A binder for this site on a BrnT family toxin from Alphaproteobacteria faced a problem of mixed chemistry. Aromatic and aliphatic side chains, which favor burial, lay among acidic ones, which are costly to remove from water without a polar partner.

Target sequence: MDDRFDPAKDLANQKKHKLSLAFGDRIFEDDNHLILPTIRIEDEEDRYKVVGVVGEKLFTGVFVWRDDLPRFISVRRSNKGEERAYHSAC

The starting design was a helical minibinder of 67 residues: SEEARRRRELARLIRRIARLARRARGSRISLRISFRLSRLRYQYNEGLYSERIVERARELLEELESL

Folding the sequences together gives this model.
């Protein structure tokens, strides 16, 4: 039932960013998390970013919605632009 | 107008859901609630107030109140 994450993408994310895709769920626990649309990718489902604090650091998850659940494509530390957006929304 | 009424109702529902969700923090249910609340907030901020969206907000509130 829990097919939220592609195992190959999860493994790649862990190698590249040292984070599981499941870590992205923790970003949503920040009461002040910010959802941003991404640049539209033709012929693809709309992608979104969630930006939020986990511990003392900002993280970004890139995801699509599936049945009101996020299916993460990547999870990583936030870049400068994402941090600015997060703090401006507060 | 009907759209303005739905906008106001959705805003009220979101605020109440957010209050109840904060009380449920740290539980497994709070993650699922956070996902659904996050999507509703995004839709509201994008100007989306369809009857279907409002109904999904009512359903979430009912679930929270039944806990």
């Amino acid at each position: 039932m829990d097919d939220r994450f592609d195992p190959a993408k999860d493994l790649a994310n862990q190698k590249k960013h040292k984070l599981s895709l499941a870590f992205g769920d923790r970003i949503f626990e920040d009461d002040n998390h910010l959802i941003l649309p991404t640049i539209r990718i033709e012929d693809e489902e709309d992608r979104y970013k969630v930006v939020g604090v986990v511990g003392e650091k900002l993280f970004t998850g890139v995801f699509v919605w599936r049945d009101d659940l996020p299916r993460f494509i990547s999870v990583r530390r936030s870049n400068k632009g994402e941090e600015r957006a997060y703090h401006s929304a507060c | 107008s009907e759209e303005a009424r739905r906008r106001r109702e959705l805003a009220r529902l979101i605020r109440r859901i957010a209050r109840l969700a904060r009380r449920a923090r740290g539980s497994r249910i709070s993650l699922r609630i956070s996902f659904r609340l996050s999507r509703l907030r995004y839709q509201y901020n994008e100007g989306l107030y369809s009857e279907r969206i409002v109904e999904r907000a009512r359903e979430l509130l009912e679930e929270l109140e039944s806990l």

All structures and binding effects described here were computed, and none was measured. In each trial a script mutated the best design so far, called the baseline.

## Trial 1: Positions 22 and 35

The binder received Arg22Ile and Phe35Glu. Arg22, in its first helix, had no steady contact, whereas Phe35, in the second, lay against the target's Asp25, Phe28, Leu69 and Pro70. Predicted affinity fell sharply, and the variant could not be placed reliably. A carboxylate probably suited this largely nonpolar, acid-edged patch badly, although the mutations were not tested separately.

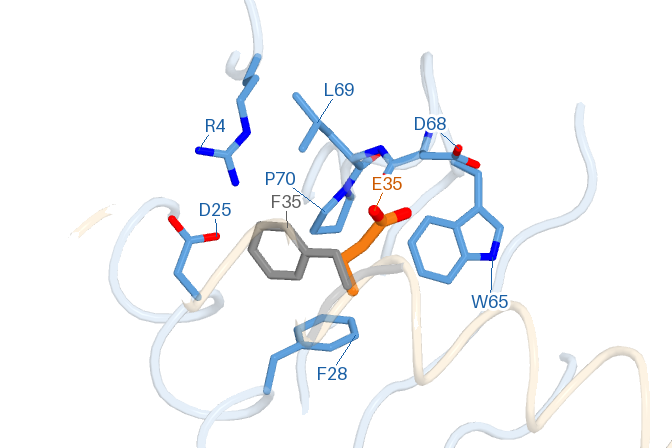
Phe35Glu is overlaid on the earlier pose near target Asp25, Phe28, Leu69 and Pro70, with the old side chain gray, the new one orange and target residues blue. Each close-up shows one of several predicted models, with close polar atoms joined by dashes; only those that persist from model to model count as bonds in the text.

## Trial 2: Two tyrosines and a histidine

Leu31Tyr, Phe35Tyr and Arg56His came next. Binder Leu31 had rested on target Asp25 and Glu29, Phe35 had covered the patch around target Phe28, and Arg56, in the third helix, had formed a salt bridge with target Asp68. The variant was a much poorer predicted binder, with no dependable pose. The tyrosines may have been too bulky or polar, and histidine would carry little charge.

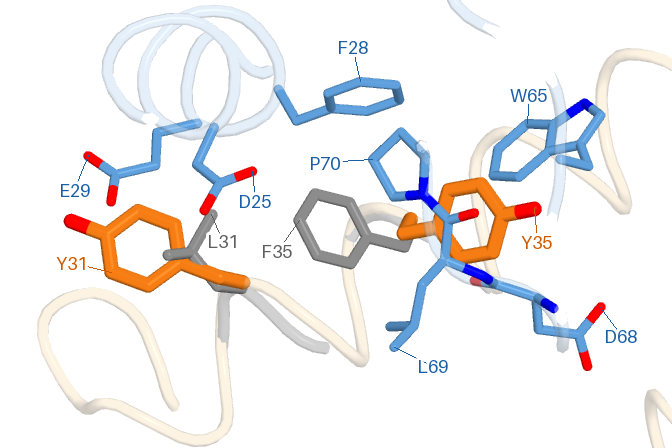
Phe35Tyr and Leu31Tyr are overlaid on the earlier pose beside target Asp25, Phe28 and Glu29.

## Trial 3: Along the second helix

Leu31Ile, Arg36Met and Arg39Lys altered the same leucine and two arginines. Arg36 had leaned on target Asp68, while Arg39 had paired with that carboxylate and lain against target Trp65. Predicted binding was weaker. Met36 and Lys39 preserved those contacts, and the lysine added a hydrogen bond to the backbone of target Asp67, but Ile31 only grazed target Asp25. Looser packing there was one possible cause.

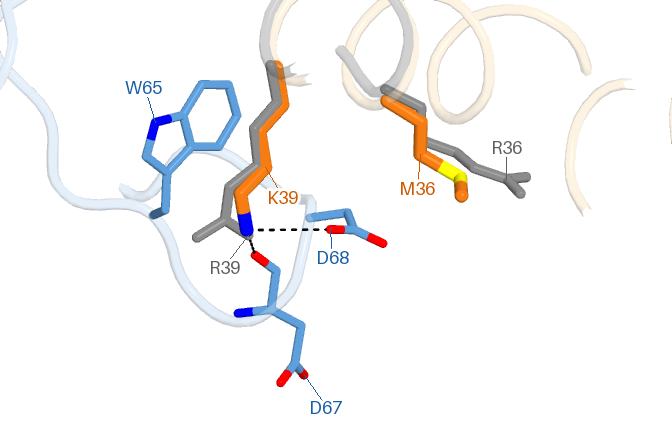
Arg39Lys and Arg36Met are shown with target Trp65, Asp67 and Asp68.

## Trial 4: Moving an aromatic ring

Ser38Phe was paired with Tyr42Ala. Binder Ser38 had touched target Phe28 and hydrogen-bonded to His33, and Tyr42 had covered target Ile35, Pro37 and Tyr48. Predicted affinity dropped steeply, and no convincing pose emerged. Crowding at position 38, lost packing at position 42, or both could have been responsible.

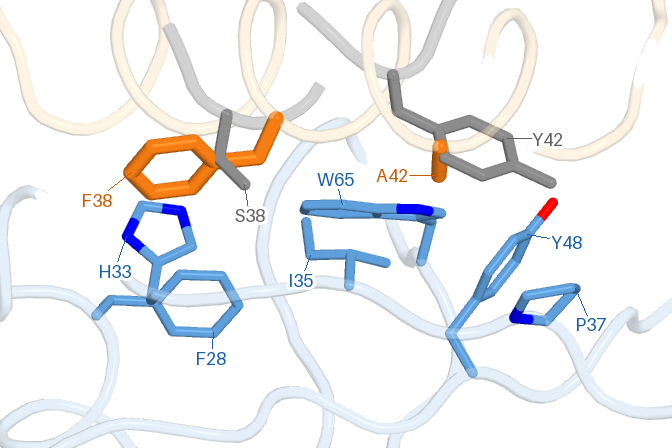
Ser38Phe and Tyr42Ala are shown with target Phe28, His33, Ile35, Pro37 and Tyr48.

## Trial 5: Positions 38 and 46

Ser38Gly removed the side chain that met target Phe28 and His33, while Glu46Gln neutralized a second-helix residue with no steady contact. The result was a far better predicted binder and became the baseline.

Gly38 only brushed target His33 and Ile35, and Gln46 target Pro37, but their neighbors gained contacts. Binder Arg39 and Arg41 hydrogen-bonded to the target backbone at Asp67 and Asp31, respectively, and Tyr42 reached target Leu36. Glycine may have let the helix settle closer, and losing a negative charge may have eased repulsion from the acidic surface. Neither mutation could be credited alone.

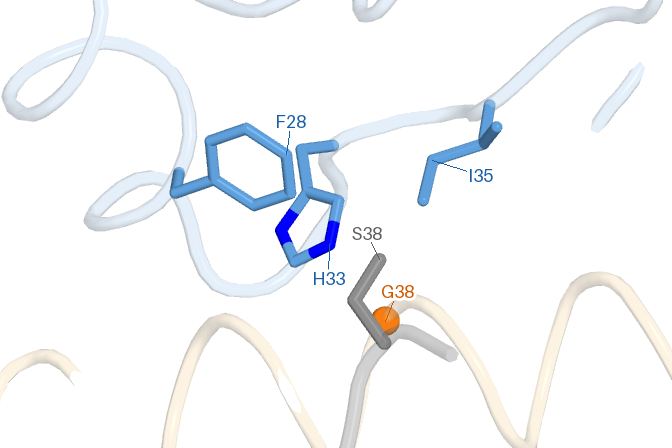
Ser38Gly is shown with target Phe28, His33 and Ile35.

## Trial 6: Two helices and a loop

The new baseline received Ala18Gln, Arg25Lys and Leu37Lys. Ala18 in the first helix and Leu37 in the second had no lasting target contacts, while Arg25, in the loop between them, formed a salt bridge with target Asp31. Predicted binding was much weaker. The pose was too uncertain for contacts to explain why.

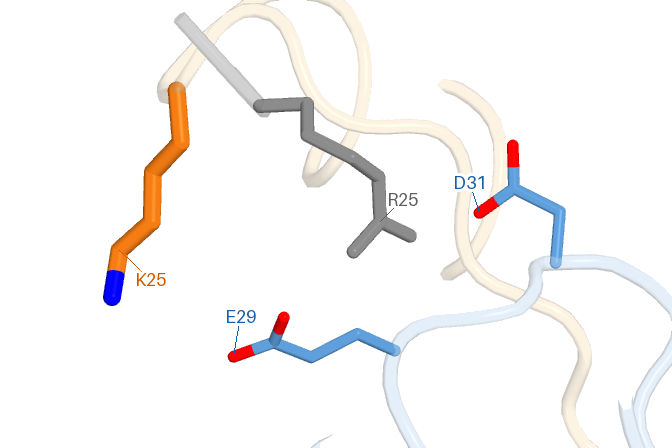
Arg25Lys is overlaid on the earlier pose near target Glu29 and Asp31.

## Trial 7: Two glutamines and a lysine

Ala18Gln and Leu37Lys now accompanied Arg22Gln. Of the original residues only Arg22 touched the target, resting on Asp31 in this baseline. Predicted affinity fell a long way, and the binder adopted a different pose. Gln18 lay against target Ile39 and Ile41 and hydrogen-bonded to the Ile39 backbone, Gln22 grazed target Ile41, and Lys37 skimmed target Asp31 and Asn32. The two mutations shared with the previous trial were the likeliest suspects.

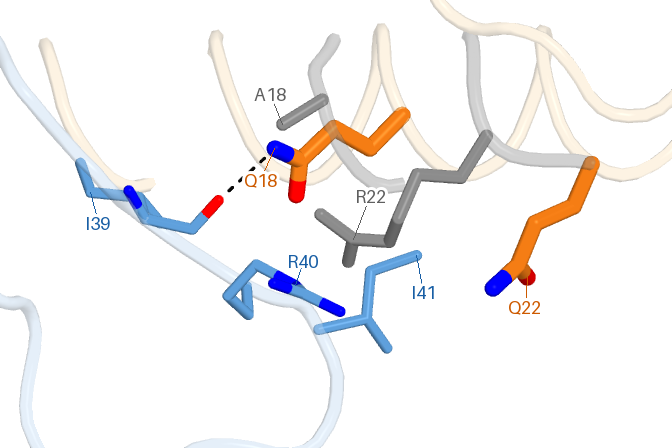
Ala18Gln and Arg22Gln are shown near target Ile39, Arg40 and Ile41, with the old binder overlaid on the new pose.

## Trial 8: The end of the first helix

Leu20Ala, at a position without steady contact, was combined with Arg22Gln and Arg25Lys, which replaced the arginines that respectively rested on and paired with target Asp31. Predicted affinity rose, and all three mutations joined the baseline. Gln22 hydrogen-bonded to Asp31, Lys25 kept the salt bridge, and Ala20 stayed clear of the target. A neutral donor alongside a cation plausibly suited this carboxylate, although a contribution from Ala20 could not be excluded.

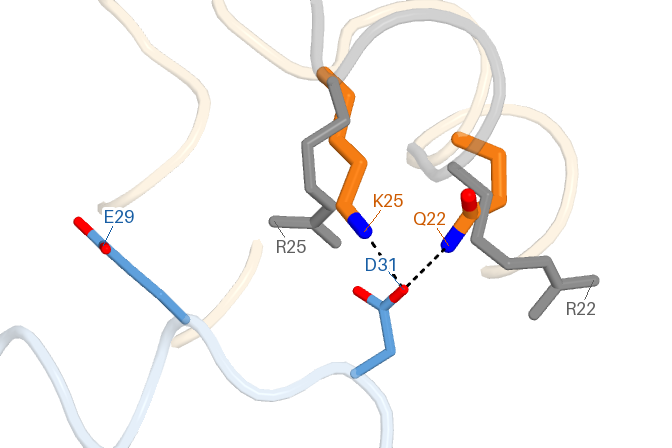
Arg25Lys and Arg22Gln are shown with target Glu29 and Asp31.

## Trial 9: Positions 18, 34 and 37

Ala18Gln and Leu37Lys, both at positions lacking steady contacts, were tried with Ser34Ala, which replaced a serine lying against target Phe28. This variant was a poorer predicted binder. Ala34 still met Phe28, and both Gln18 and Lys37 hydrogen-bonded to the backbone of target Asp31. However, binder Gln22 lost its bond to Asp31, and Arg36 its packing against target Asp68. The new bonds may have displaced more useful interactions.

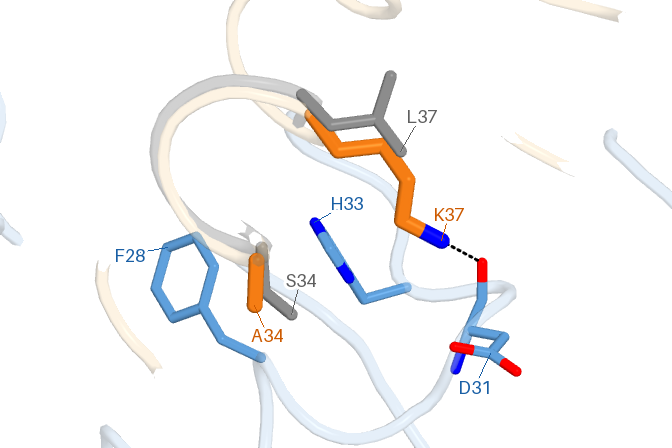
Ser34Ala and Leu37Lys are shown with target Phe28, Asp31 and His33.

## Trial 10: Two valines and a glutamine

Phe35Val, Arg39Val and Tyr42Gln changed one face of the second helix. Phe35 had contacted target Phe28, Trp65, Leu69 and Pro70; Arg39, target Trp65, Asp67 and Asp68; and Tyr42, target Ile35, Leu36, Pro37 and Tyr48. Predicted binding was far weaker, with no reliable placement. The smaller replacements presumably could neither cover the nonpolar surface nor satisfy the carboxylate.

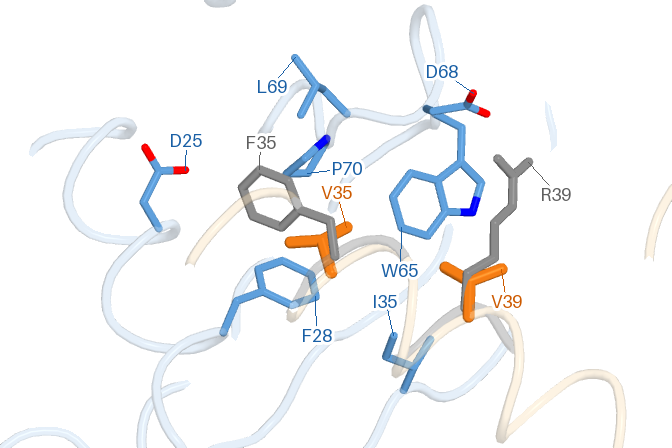
Phe35Val and Arg39Val are shown with target Phe28, Trp65, Asp68, Leu69 and Pro70.

## Trial 11: Positions 35, 36 and 41

Phe35Met replaced the ring on that same patch, Arg36Asn an arginine that formed a salt bridge with target Asp68, and Arg41Lys one bonded to the backbone of target Asp31. A large fall in predicted affinity followed.

Met35 touched target Asp25, Phe28 and Pro70 but missed Trp65 and Leu69. Asn36 merely rested on Asp68, and Lys41 hardly reached Asp31. Elsewhere, binder Arg39 lost its salt bridge and Arg32 its contact with target Leu69. At target Phe28, binder Leu31 gained packing and Ser34 traded packing for a backbone hydrogen bond. These adjustments apparently did not repay the lost ring and ion pairs.

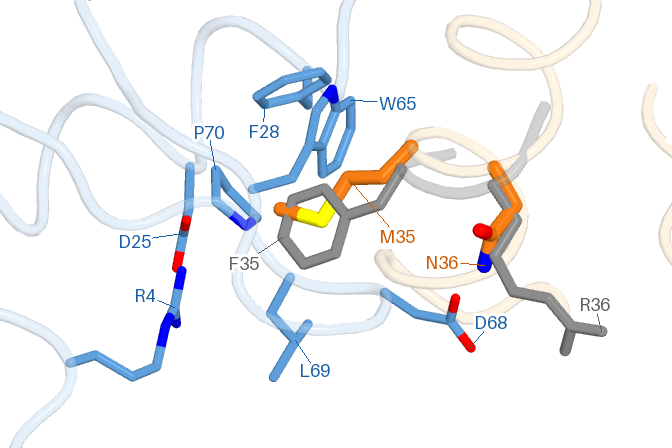
Phe35Met and Arg36Asn are shown with target Phe28, Trp65, Asp68 and Leu69.

## Trial 12: Methionine and two amides

Ser34Gln and Phe35Met altered neighbors that both lay on target Phe28, and Arg41Asn shortened the donor to the target's Asp31 backbone. The design was a much poorer predicted binder. Gln34 only skimmed Phe28 and Asp31, Asn41 made no steady contact, and Met35 again missed target Trp65. Binder Gln22 and Arg39 lost their hydrogen bonds and Tyr42 its contact with target Leu36, although Arg56 gained a salt bridge to target Asp68. Both methionine variants hinted that a flexible chain was a poor substitute for the ring, but neither isolated it.

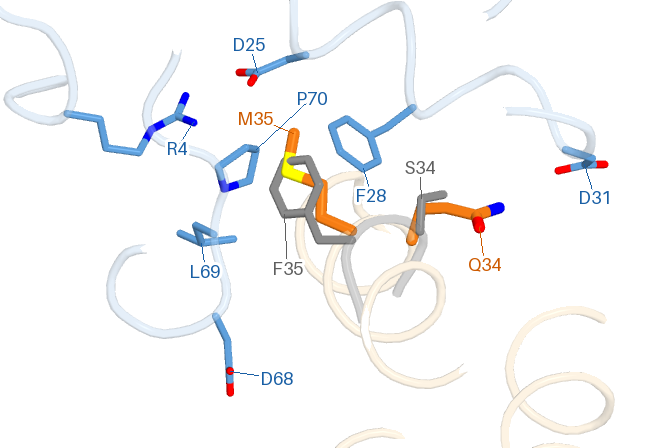
Phe35Met and Ser34Gln are shown with target Asp25, Phe28, Asp31, Leu69 and Pro70.

## Trial 13: Positions 37 and 50

Leu37Lys was paired with the loop mutation Ser50Thr. Neither original residue touched the target consistently. Predicted affinity fell sharply, and the pose became uncertain. Every variant containing Lys37 had now fared worse than its baseline, suggesting that the leucine supported the binder's fold or orientation, though it was never changed alone.

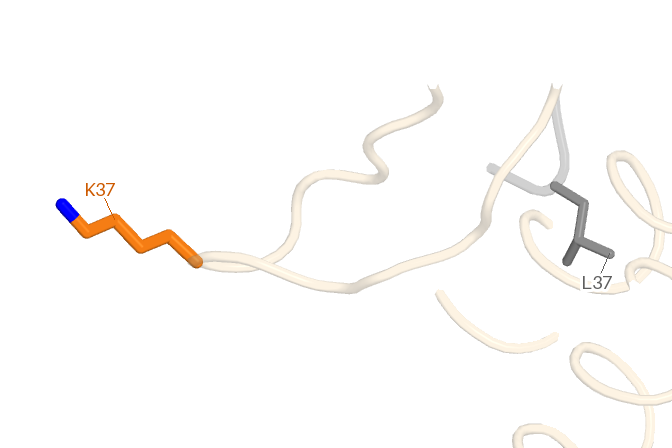
Leu37Lys is overlaid on the earlier pose, with no target residue near enough to draw.

## Trial 14: Two alanines

Ala18Gln and Ala24Val enlarged first-helix residues that had no steady target contacts. Predicted affinity was essentially unchanged, and the baseline was kept. Neither new side chain engaged the target, although binder Lys25 gained a hydrogen bond to the backbone of target Glu29. Gln18 thus seemed unlikely to explain the earlier large losses by itself.

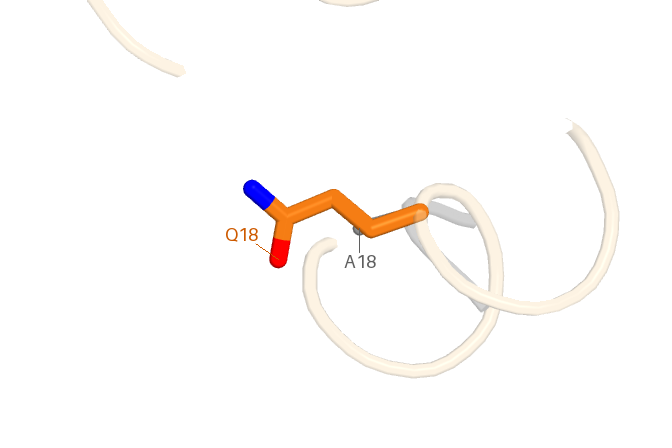
Ala18Gln is shown with no target residue close enough to draw.

## Trial 15: Positions 7 and 18

Arg7Lys and Ala18Gln likewise replaced first-helix residues without a steady target partner. Predicted binding was weaker. The replacements made no lasting contacts either, so the interface offered no explanation.

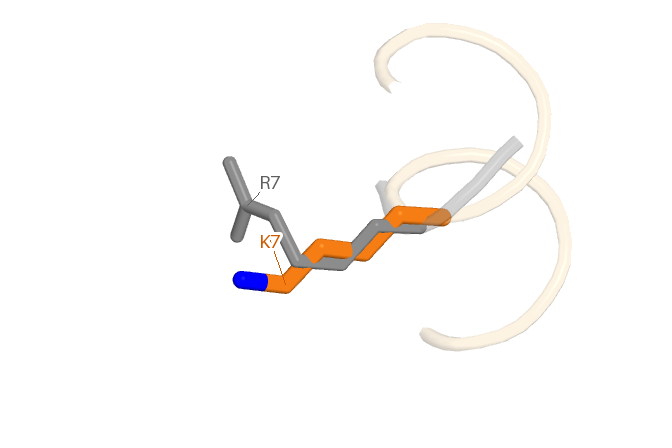
Arg7Lys is shown with no target residue within drawing range.

## Trial 16: Glycine and glutamate

Phe35Gly removed the ring lying on target Phe28, Trp65, Leu69 and Pro70, and Arg39Glu reversed a charge paired with target Asp68. The variant was a far poorer predicted binder and had no trustworthy pose. An uncovered nonpolar patch and repulsion between carboxylates were plausible causes.

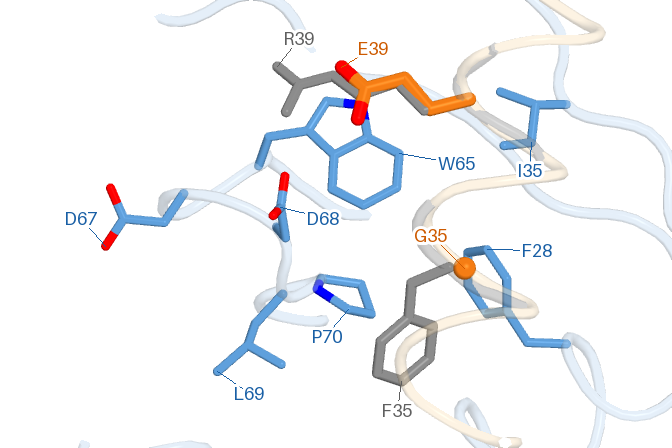
Phe35Gly and Arg39Glu are overlaid on the earlier pose near target Phe28, Trp65, Asp68 and Leu69.

## The final design

The best design came from trial 8 and carried Leu20Ala, Arg22Gln, Arg25Lys, Ser38Gly and Glu46Gln. Its predicted binding was far stronger than that of the starting design, and its interface was modelled with confidence.

Final sequence: SEEARRRRELARLIRRIARAAQRAKGSRISLRISFRLGRLRYQYNQGLYSERIVERARELLEELESL

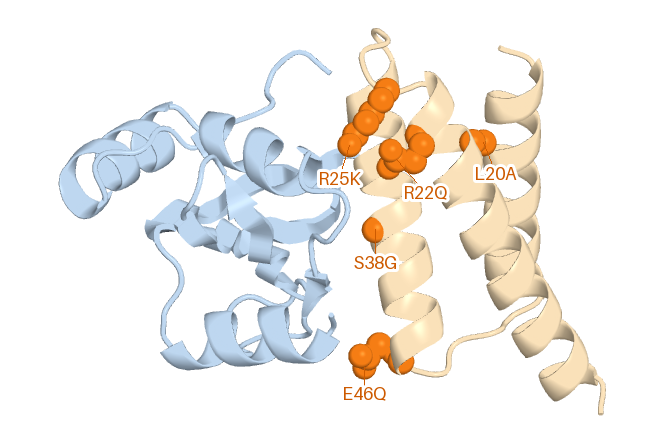
The final complex is shown with the target pale blue, the binder pale orange and side chains that differ from the start as orange spheres.

The predictions favored an interface carried by the binder's second helix, with Phe35 on target Phe28, Trp65, Leu69 and Pro70, and Tyr42 on target Ile35, Leu36, Pro37 and Tyr48. Between these rings they favored glycine at position 38, introduced together with neutral Gln46. Around them, cations and hydrogen-bond donors met the acidic loops: binder Arg36 and Arg39 at target Asp68, and binder Gln22, Lys25 and Arg41 at target Asp31.

The predictions disfavored variants that replaced either ring or Leu31, put acids at positions 35 or 39, added bulk at 38, or exchanged Leu37 for lysine. Because mutations always came in groups, these preferences were firmer for the combinations than for any single residue.